Scientist: The target is a UspA domain-containing protein from an unclassified Arthrobacter: MSIFAGYAHTPEGEAALDHAVGLALKDGVELIVFDLDEKTSDADRVYTPHADSPAVARVRQSGVDHRWLARSDRSDDAPDELLDAAQALDATTIVIGLRSRSRVGKFLLGSNAQRILLGARVPVIAVKAAHDEF

The starting nanobody, numbered sequentially along its chain, is: QVQLVESGGGLVQAGGSLRLSCAASGYTDDIVRMGWYRQAPGKERELVAGIAIKNDKTYYADSVKGRFTISRDNAKNTVYLQMNSLKPEDTAVYYCAAFRLFGGLTIYWGQGTQVTVSS

Backbone model:
């Protein structure tokens, strides 16, 4: 059993990651951080993020059991690879960031978020950044 | 608001033992995890031990495994760190932390308690 974070390098992606850390700590389960903005050549999608990344430091300092995944460097389909990994690793929840709406109001979610929501077989929690209005 | 009060620090000879306590008060119902962190002079703050409130699952840094034990009082929001076989490199300010998940994740810190291990 695991909690999945669909981690984008955006303010809402950081908020989603922090929320996923909290859920994994609450439930005492592994956190899988699927980095939507990175690629790896490893066959099992495992990668080692840059050690001085603030997100890496926060996850490490929480003490949560975790792994970092990214999409294959031979694929452009991060949402499908996230969903495949979530099924293979028995995810119970997927946490993703929700982009702030502009004053004009964007009609649709971002394409990654929409595809994850439509394809997920488990509950999805969408998290906004603290400054999601303006 | 969550307040954390640490106690039990002090000076001890290498090989000795200390027991730290941390009592949480205030809005404690949504605390999901408590733990101990330490910061030595010139170093970054590091996680030492943690305990999940739901199921008492524990975590230990490799440097303290087998020497330190985290526990909590089921009747109170109090966690303990039993530190045995203390080494000079364990010298640091020890901070209690509480992770509260209510609408978002908030980390509350205590003021810290000094632990000094003399050789």
């Amino acid at each position: 059993m695991s909690i999945f974070a669909g981690y984008a390098h955006t303010p809402e992606g950081e908020a989603a990651l922090d929320h996923a850390v909290g859920l994994a700590l609450k439930d005492g389960v592994e956190l899988i951080v699927f980095d939507l903005d990175e690629k790896t050549s490893d066959a099992d999608r495992v990668y080692t993020p840059h050690a001085d990344s603030p997100a890496v430091a926060r996850v490490r300092q929480s003490g949560v059991d975790h792994r970092w995944l990214a999409r294959s460097d031979r694929s452009d389909d991060a949402p499908d690879e996230l969903l495949d990994a979530a099924q293979a690793l028995d995810a119970t929840t997927i946490v993703i960031g929700l982009r702030s709406r502009s004053r004009v109001g964007k009609f649709l979610l971002g394409s990654n978020a929409q595809r994850i929501l439509l394809g997920a077989r488990v509950p999805v929690i969408a998290v906004k950044a603290a400054h999601d209005e303006f | 608001q969550v307040q954390l009060v640490e106690s039990g620090g002090g000076l001890v000879q290498a090989g000795g033992s200390l027991r730290l306590s941390c009592a949480a008060s205030g809005y404690t119902d949504d605390i999901v995890r408590m733990g101990w962190y330490r910061q030595a002079p010139g170093k970054e703050r590091e996680l030492v031990a943690g305990i999940a409130i739901k199921n008492d699952k524990t975590y230990y840094a490799d440097s303290v495994k087998g020497r330190f034990t985290i526990s909590r009082d089921n009747a109170k929001n109090t966690v303990y760190l039993q530190m045995n076989s203390l080494k000079p490199e364990d010298t640091a300010v020890y901070y209690c932390a509480a992770f509260r998940l209510f609408g978002g994740l908030t980390i509350y810190w205590g003021q810290g308690t000094q632990v000094t291990v003399s050789s």

Colleague: All structures and binding outcomes here are computed predictions, with no measurements behind them.

Scientist: Any binding benefit from V32I in the binder?

Colleague: None, it's a predicted liability. Val32 in CDR1 rests against the target's Lys26, and with isoleucine the binder can't be placed reliably. The extra carbon may be more than this spot accommodates.

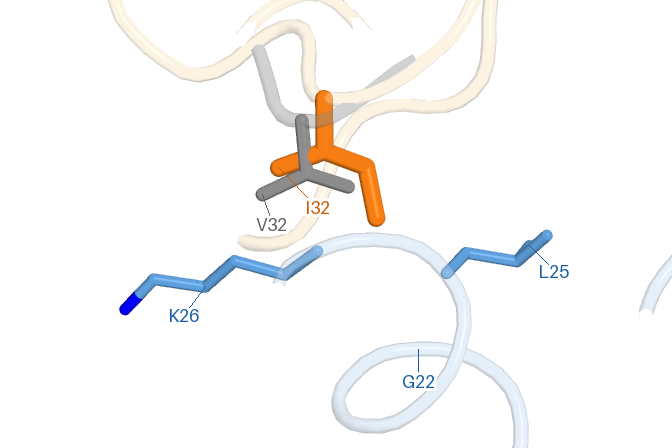
V32I with target Gly22, Leu25 and Lys26, showing the old side chain in gray, the new one in orange and target residues in blue. Here and below, any dashes link polar atoms that lie close in one sampled model; only those that persist from model to model count as bonds in the text.

Scientist: Gain, loss or no change from L105F?

Colleague: A predicted loss. Leu105 in CDR3 lies against Val21 and Gly22 on a target helix, while the mutant has no dependable binding position. Phenylalanine is also hydrophobic, so its larger, rigid ring is the likely difficulty.

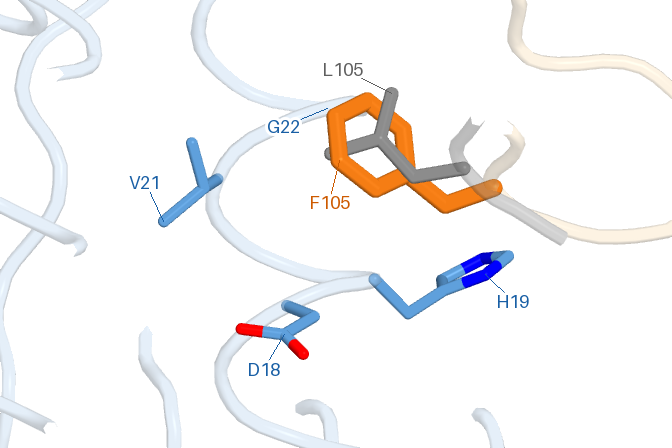
L105F with target Asp18, His19, Val21 and Gly22.

Scientist: Is binding to the target worse or better with G104K?

Colleague: Neither, it's predicted to be about the same. Neither residue at this CDR3 position keeps contact with the target, which may be why lysine is tolerated. The binder's Leu47 picks up a contact with target Gly63, but the parent sequence stays as it is.

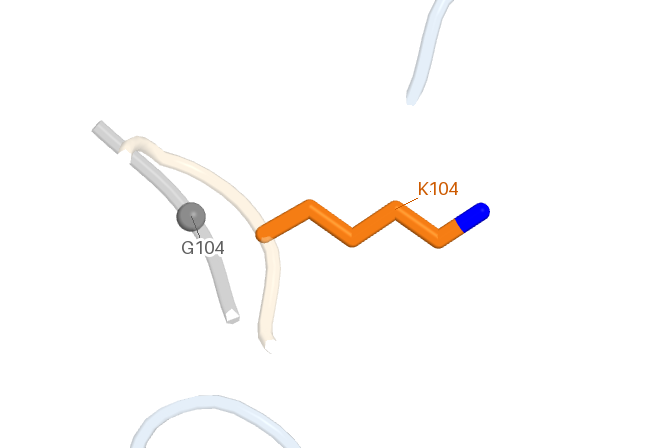
G104K, with no target residue near enough to draw.

Scientist: Would I53T be considered an affinity-maturing change?

Colleague: Yes, it matures predicted affinity. Ile53 in CDR2 has no steady target contact, whereas the smaller, polar threonine just grazes target Lys26. The binder's Leu47 also meets target Gly63, but it does so in G104K without benefit, so the contacts don't really explain the gain. I53T joins the parent sequence.

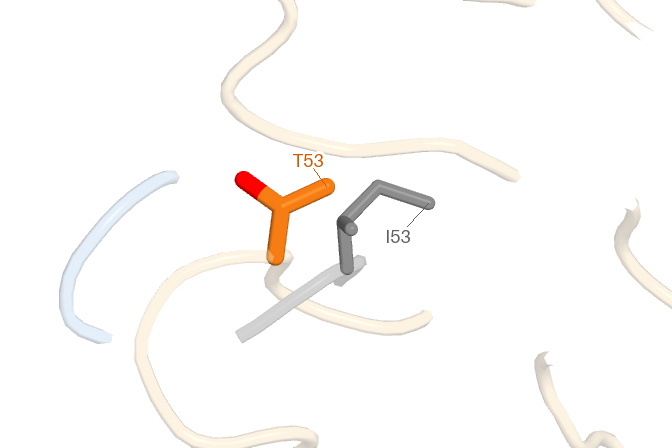
I53T, with no target residue near enough to draw.

Scientist: Rate R33N as a modification to the binder.

Colleague: Very harmful, most likely. Arg33 in CDR1 leans on target Leu25 and hydrogen-bonds to the backbone of target Ser62. The mutant yields no convincing complex, perhaps because the shorter asparagine can't replace arginine's reach in these surroundings.

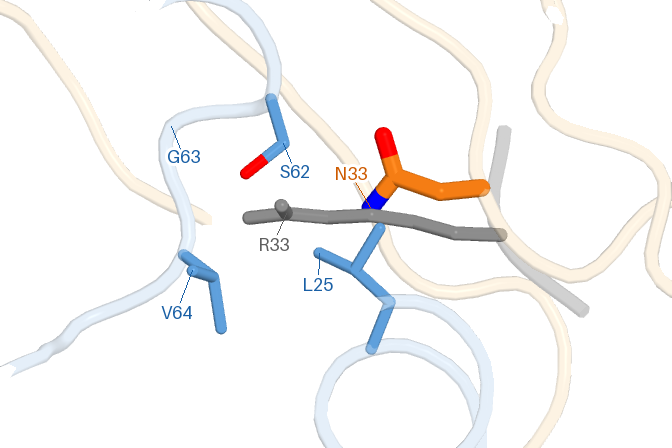
R33N with target Leu25, Ser62, Gly63 and Val64.

Scientist: Briefly: K54V and binding?

Colleague: It's predicted to impair it. Lys54 in CDR2 sits against target Lys26 and forms a salt bridge with target Asp27. With valine the binder's placement becomes uncertain, plausibly because the charge pairing is gone.

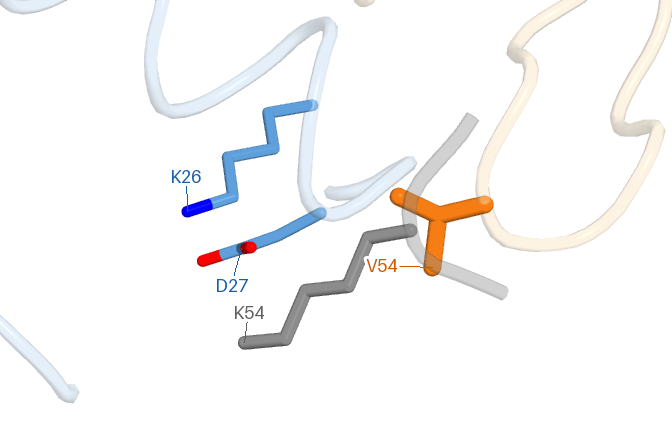
K54V with target Lys26 and Asp27.

Scientist: Any binding benefit from A52I?

Colleague: None, it's a large predicted liability. Ala52 in CDR2 lightly brushes target Leu25, Lys26 and Gly28, and the mutant has no reliable fit. With its present neighbours, this position may lack room for a branched side chain.

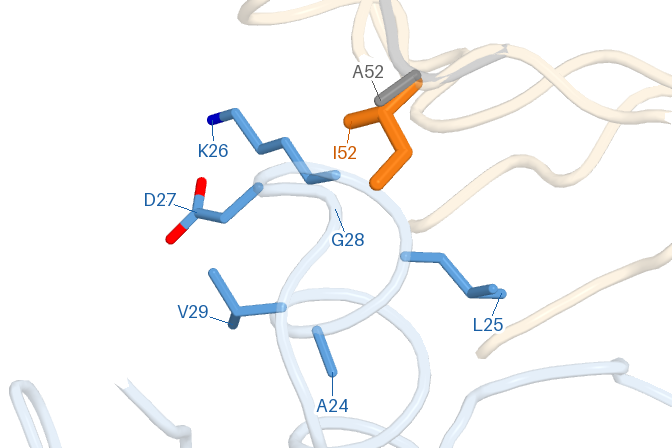
A52I laid onto the parent's pose, with target residues Ala24 through Val29.

Scientist: Gain, loss or no change from G103D?

Colleague: A large predicted loss. Gly103 in CDR3 has no lasting target contact, so contacts don't explain why the complex becomes doubtful. The loop may need glycine's backbone freedom, or tolerate a negative charge poorly.

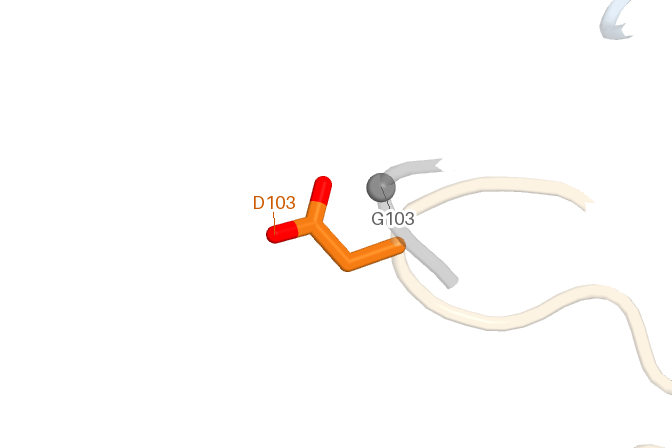
G103D, with no target residue near enough to draw.

Scientist: Is binding worse or better with V32I+F99D+T106S?

Colleague: Far worse in the prediction, with no trustworthy placement. In the parent, Val32 touches target Gly22 and Lys26, Phe99 in CDR3 covers target Leu25 and Ser62, and Thr106 has no steady contact. Putting a charge beside that leucine could be costly, but V32I was already unfavorable alone, and the blame can't be apportioned.

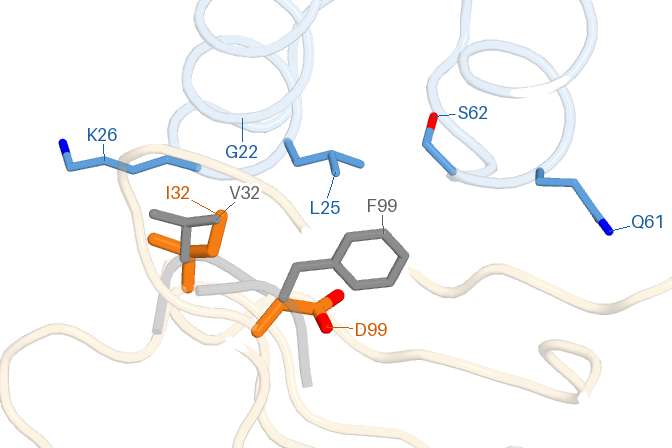
V32I+F99D with target Gly22, Leu25, Lys26, Gln61 and Ser62.

Scientist: Would L105R count as affinity-maturing?

Colleague: No, it sharply erodes predicted affinity. The parent's Leu105 rests on target Val21, and the mutant finds no clear binding position. Together with L105F, this suggests that the patch suits a moderately sized aliphatic side chain better than a ring or a long, charged one.

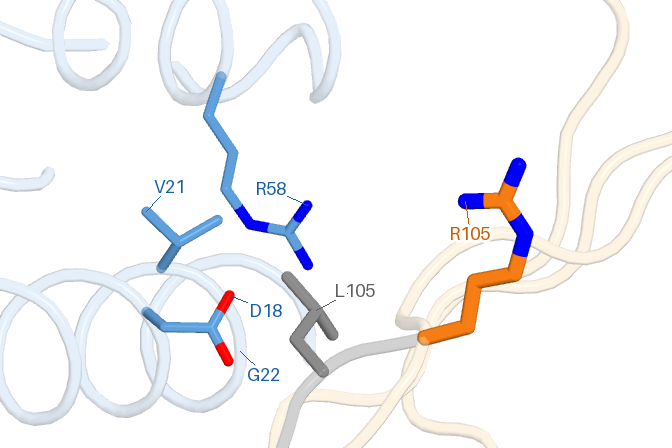
L105R laid onto the parent's pose, with target Asp18, Val21, Gly22 and Arg58.

Scientist: How would you rate V32G?

Colleague: Very harmful, most likely. Glycine removes the side chain that meets target Gly22 and Lys26, and no credible complex emerges. Since isoleucine also does worse, valine seems close to the preferred size.

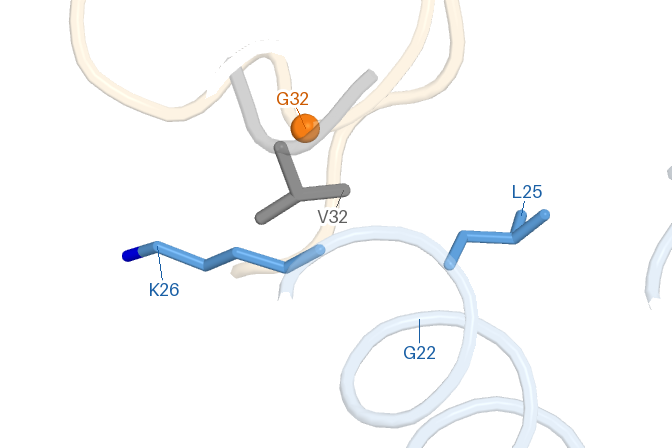
V32G with target Gly22, Leu25 and Lys26.

Scientist: Briefly: I107N and binding?

Colleague: It's expected to impair it severely. Ile107 in CDR3 only skims target Gln61, yet the mutant can't be positioned with confidence. So light a contact hardly explains that, though isoleucine might help support the loop itself.

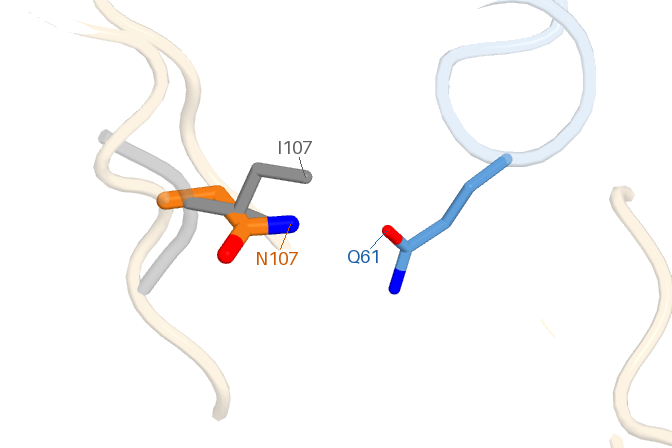
I107N laid onto the parent's pose, with target Gln61.

Scientist: Any binding benefit from F99Y?

Colleague: Yes, a large predicted benefit. Tyr99 lies against target Leu25 and Ser62, just as phenylalanine does. It keeps the aromatic ring and adds a hydroxyl that may suit the partly polar surroundings, although no new hydrogen bond appears to account for the gain. The parent sequence now carries I53T+F99Y.

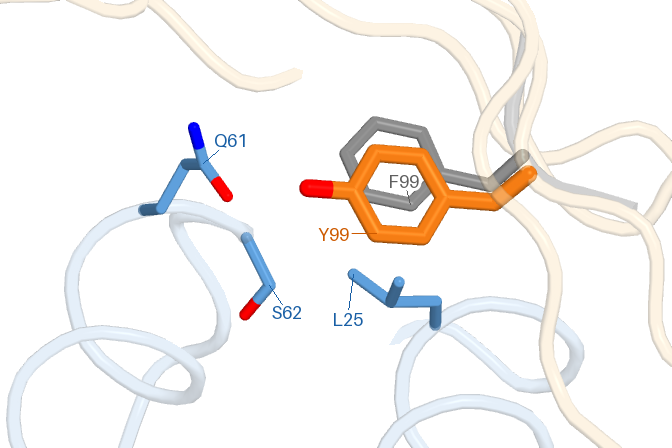
F99Y with target Leu25, Gln61 and Ser62.

Scientist: Gain, loss or no change from F102S?

Colleague: A large predicted loss. Neither residue at this CDR3 position holds a target contact, and the mutant even gains a salt bridge between binder Lys57 and target Asp65. The contacts leave this result unexplained.

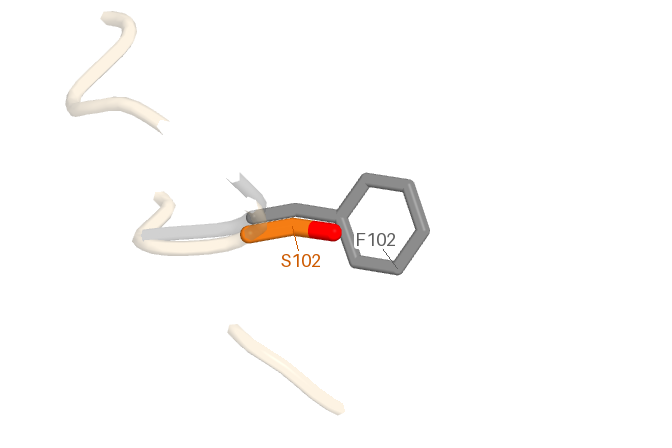
F102S, with no target residue near enough to draw.

Scientist: Is binding worse or better with K54V on this parent sequence?

Colleague: Far worse, as modelled. Valine still touches target Lys26, but the salt bridge to target Asp27 disappears, as does a hydrogen bond from binder Asn55 to that aspartate's backbone. Nonpolar contact apparently can't make up for those polar links.

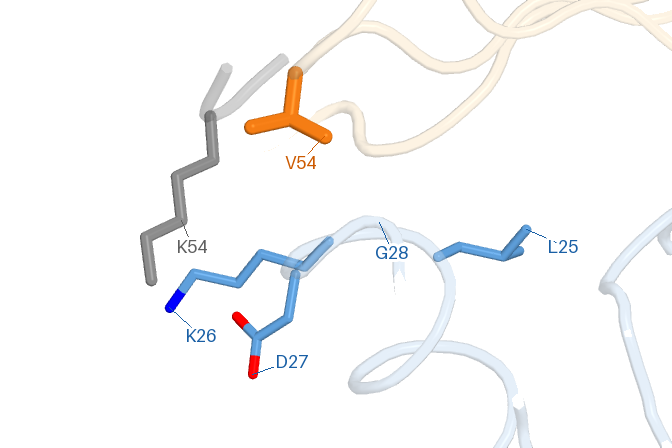
K54V with target Leu25, Lys26, Asp27 and Gly28.

Scientist: Would R33N be affinity-maturing in this background?

Colleague: No, it erodes predicted affinity. Asn33 keeps the contact with target Leu25 but lacks arginine's hydrogen bond to the backbone of target Ser62, which probably contributes to the decline.

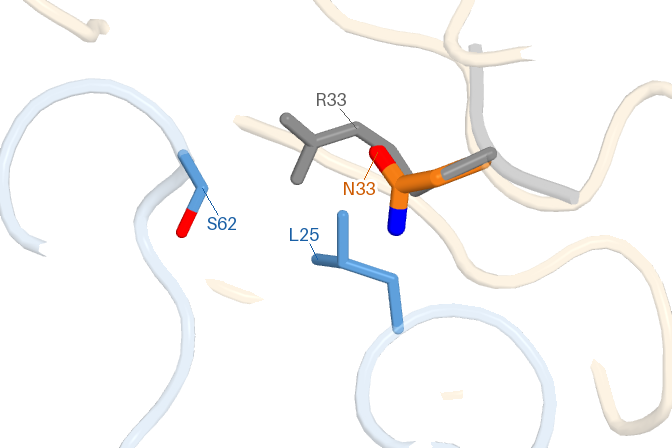
R33N with target Leu25 and Ser62.

Scientist: Rate R33N+A52I+K57H as a modification.

Colleague: Beneficial, most likely, and all three edits enter the parent sequence. Here Asn33 keeps both the contact with target Leu25 and the bond to the backbone of target Ser62. Ile52 settles against that leucine, which alanine only brushed. In CDR2, His57 gives up lysine's packing and backbone hydrogen bond at target Gly28 and just grazes target Asp65.

Elsewhere, binder Val32 gains contact with target Leu25, binder Leu101 reaches target Lys26, and binder Tyr59 hydrogen-bonds to the backbone of target Ser62. The binder's Lys54 loses its contact with target Lys26 and its salt bridge to target Asp27, and binder Asn55 loses its bond there too. R33N and A52I each did worse alone in earlier mutants, so the edits may accommodate one another in a rearranged interface, but none can be credited individually.

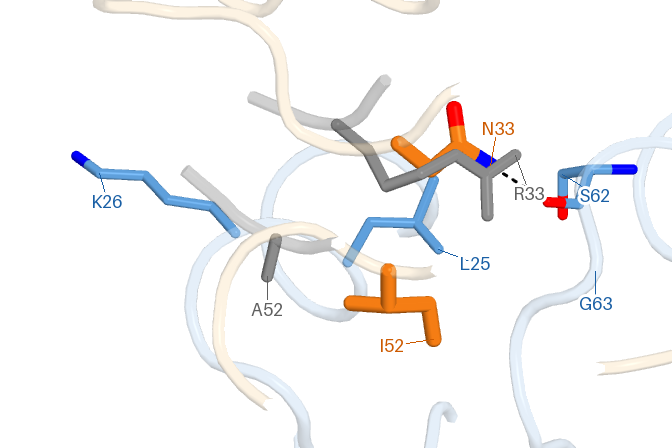
R33N+A52I with target Leu25, Lys26, Ser62 and Gly63.

Scientist: Briefly: F102S and binding, on this parent sequence?

Colleague: Essentially no predicted effect, and Phe102 stays. Again, neither residue has a steady target contact. The edit's cost seems to depend on the rest of the binder, in a way the contacts don't reveal.

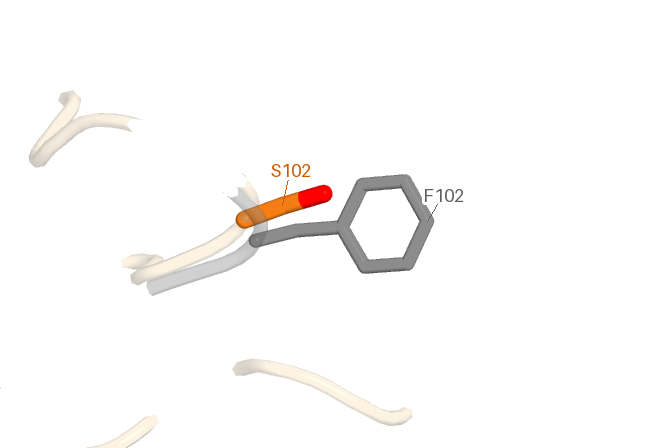
F102S, with no target residue near enough to draw.

Scientist: Which design is best overall?

Colleague: The one carrying R33N+A52I+I53T+K57H+F99Y. Its interface is confidently modelled, and it's predicted to bind far better than the start. Its sequence is: QVQLVESGGGLVQAGGSLRLSCAASGYTDDIVNMGWYRQAPGKERELVAGIITKNDHTYYADSVKGRFTISRDNAKNTVYLQMNSLKPEDTAVYYCAAYRLFGGLTIYWGQGTQVTVSS

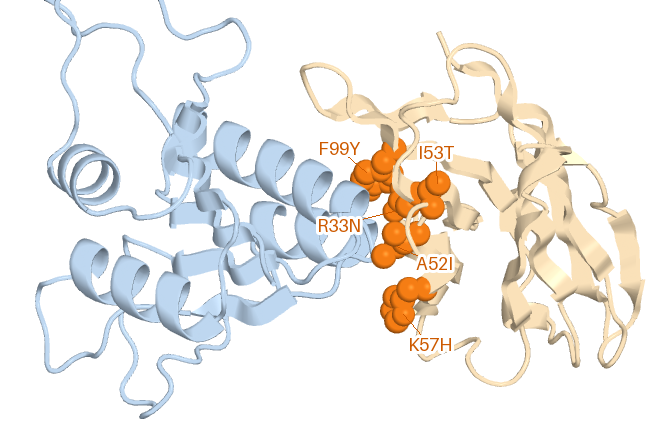
The final complex, with the target in pale blue, the binder in pale orange and side chains that differ from the start as orange spheres.

Scientist: What does this target want from a binder?

Colleague: The predictions favor closely fitted aliphatic side chains along the target helix from Asp18 to Asp27. The binder's Val32 and Ile52 meet target Leu25, its Val32 and Leu101 meet target Lys26, and its Leu105 covers target Asp18, Val21 and Gly22.

At target Gln61 and Ser62, they favor aromatic rings and hydrogen-bonding partners. The binder's Tyr99 lies against that serine, and its Asn33 and Tyr59 bond to the serine's backbone. From the binder's framework, Tyr37 and the backbone of Arg45 bond to the glutamine.

In the binder, the predictions argue against resizing Val32, putting a ring or a positive charge at 105, or placing aspartate at 103 or asparagine at 107. They prefer lysine to valine at 54, beside target Asp27, even though the final design lacks that salt bridge, and keeping Phe102 is the safer choice. Asn33 and Ile52 are favored only as a set with His57, in a binder that already has Thr53 and Tyr99.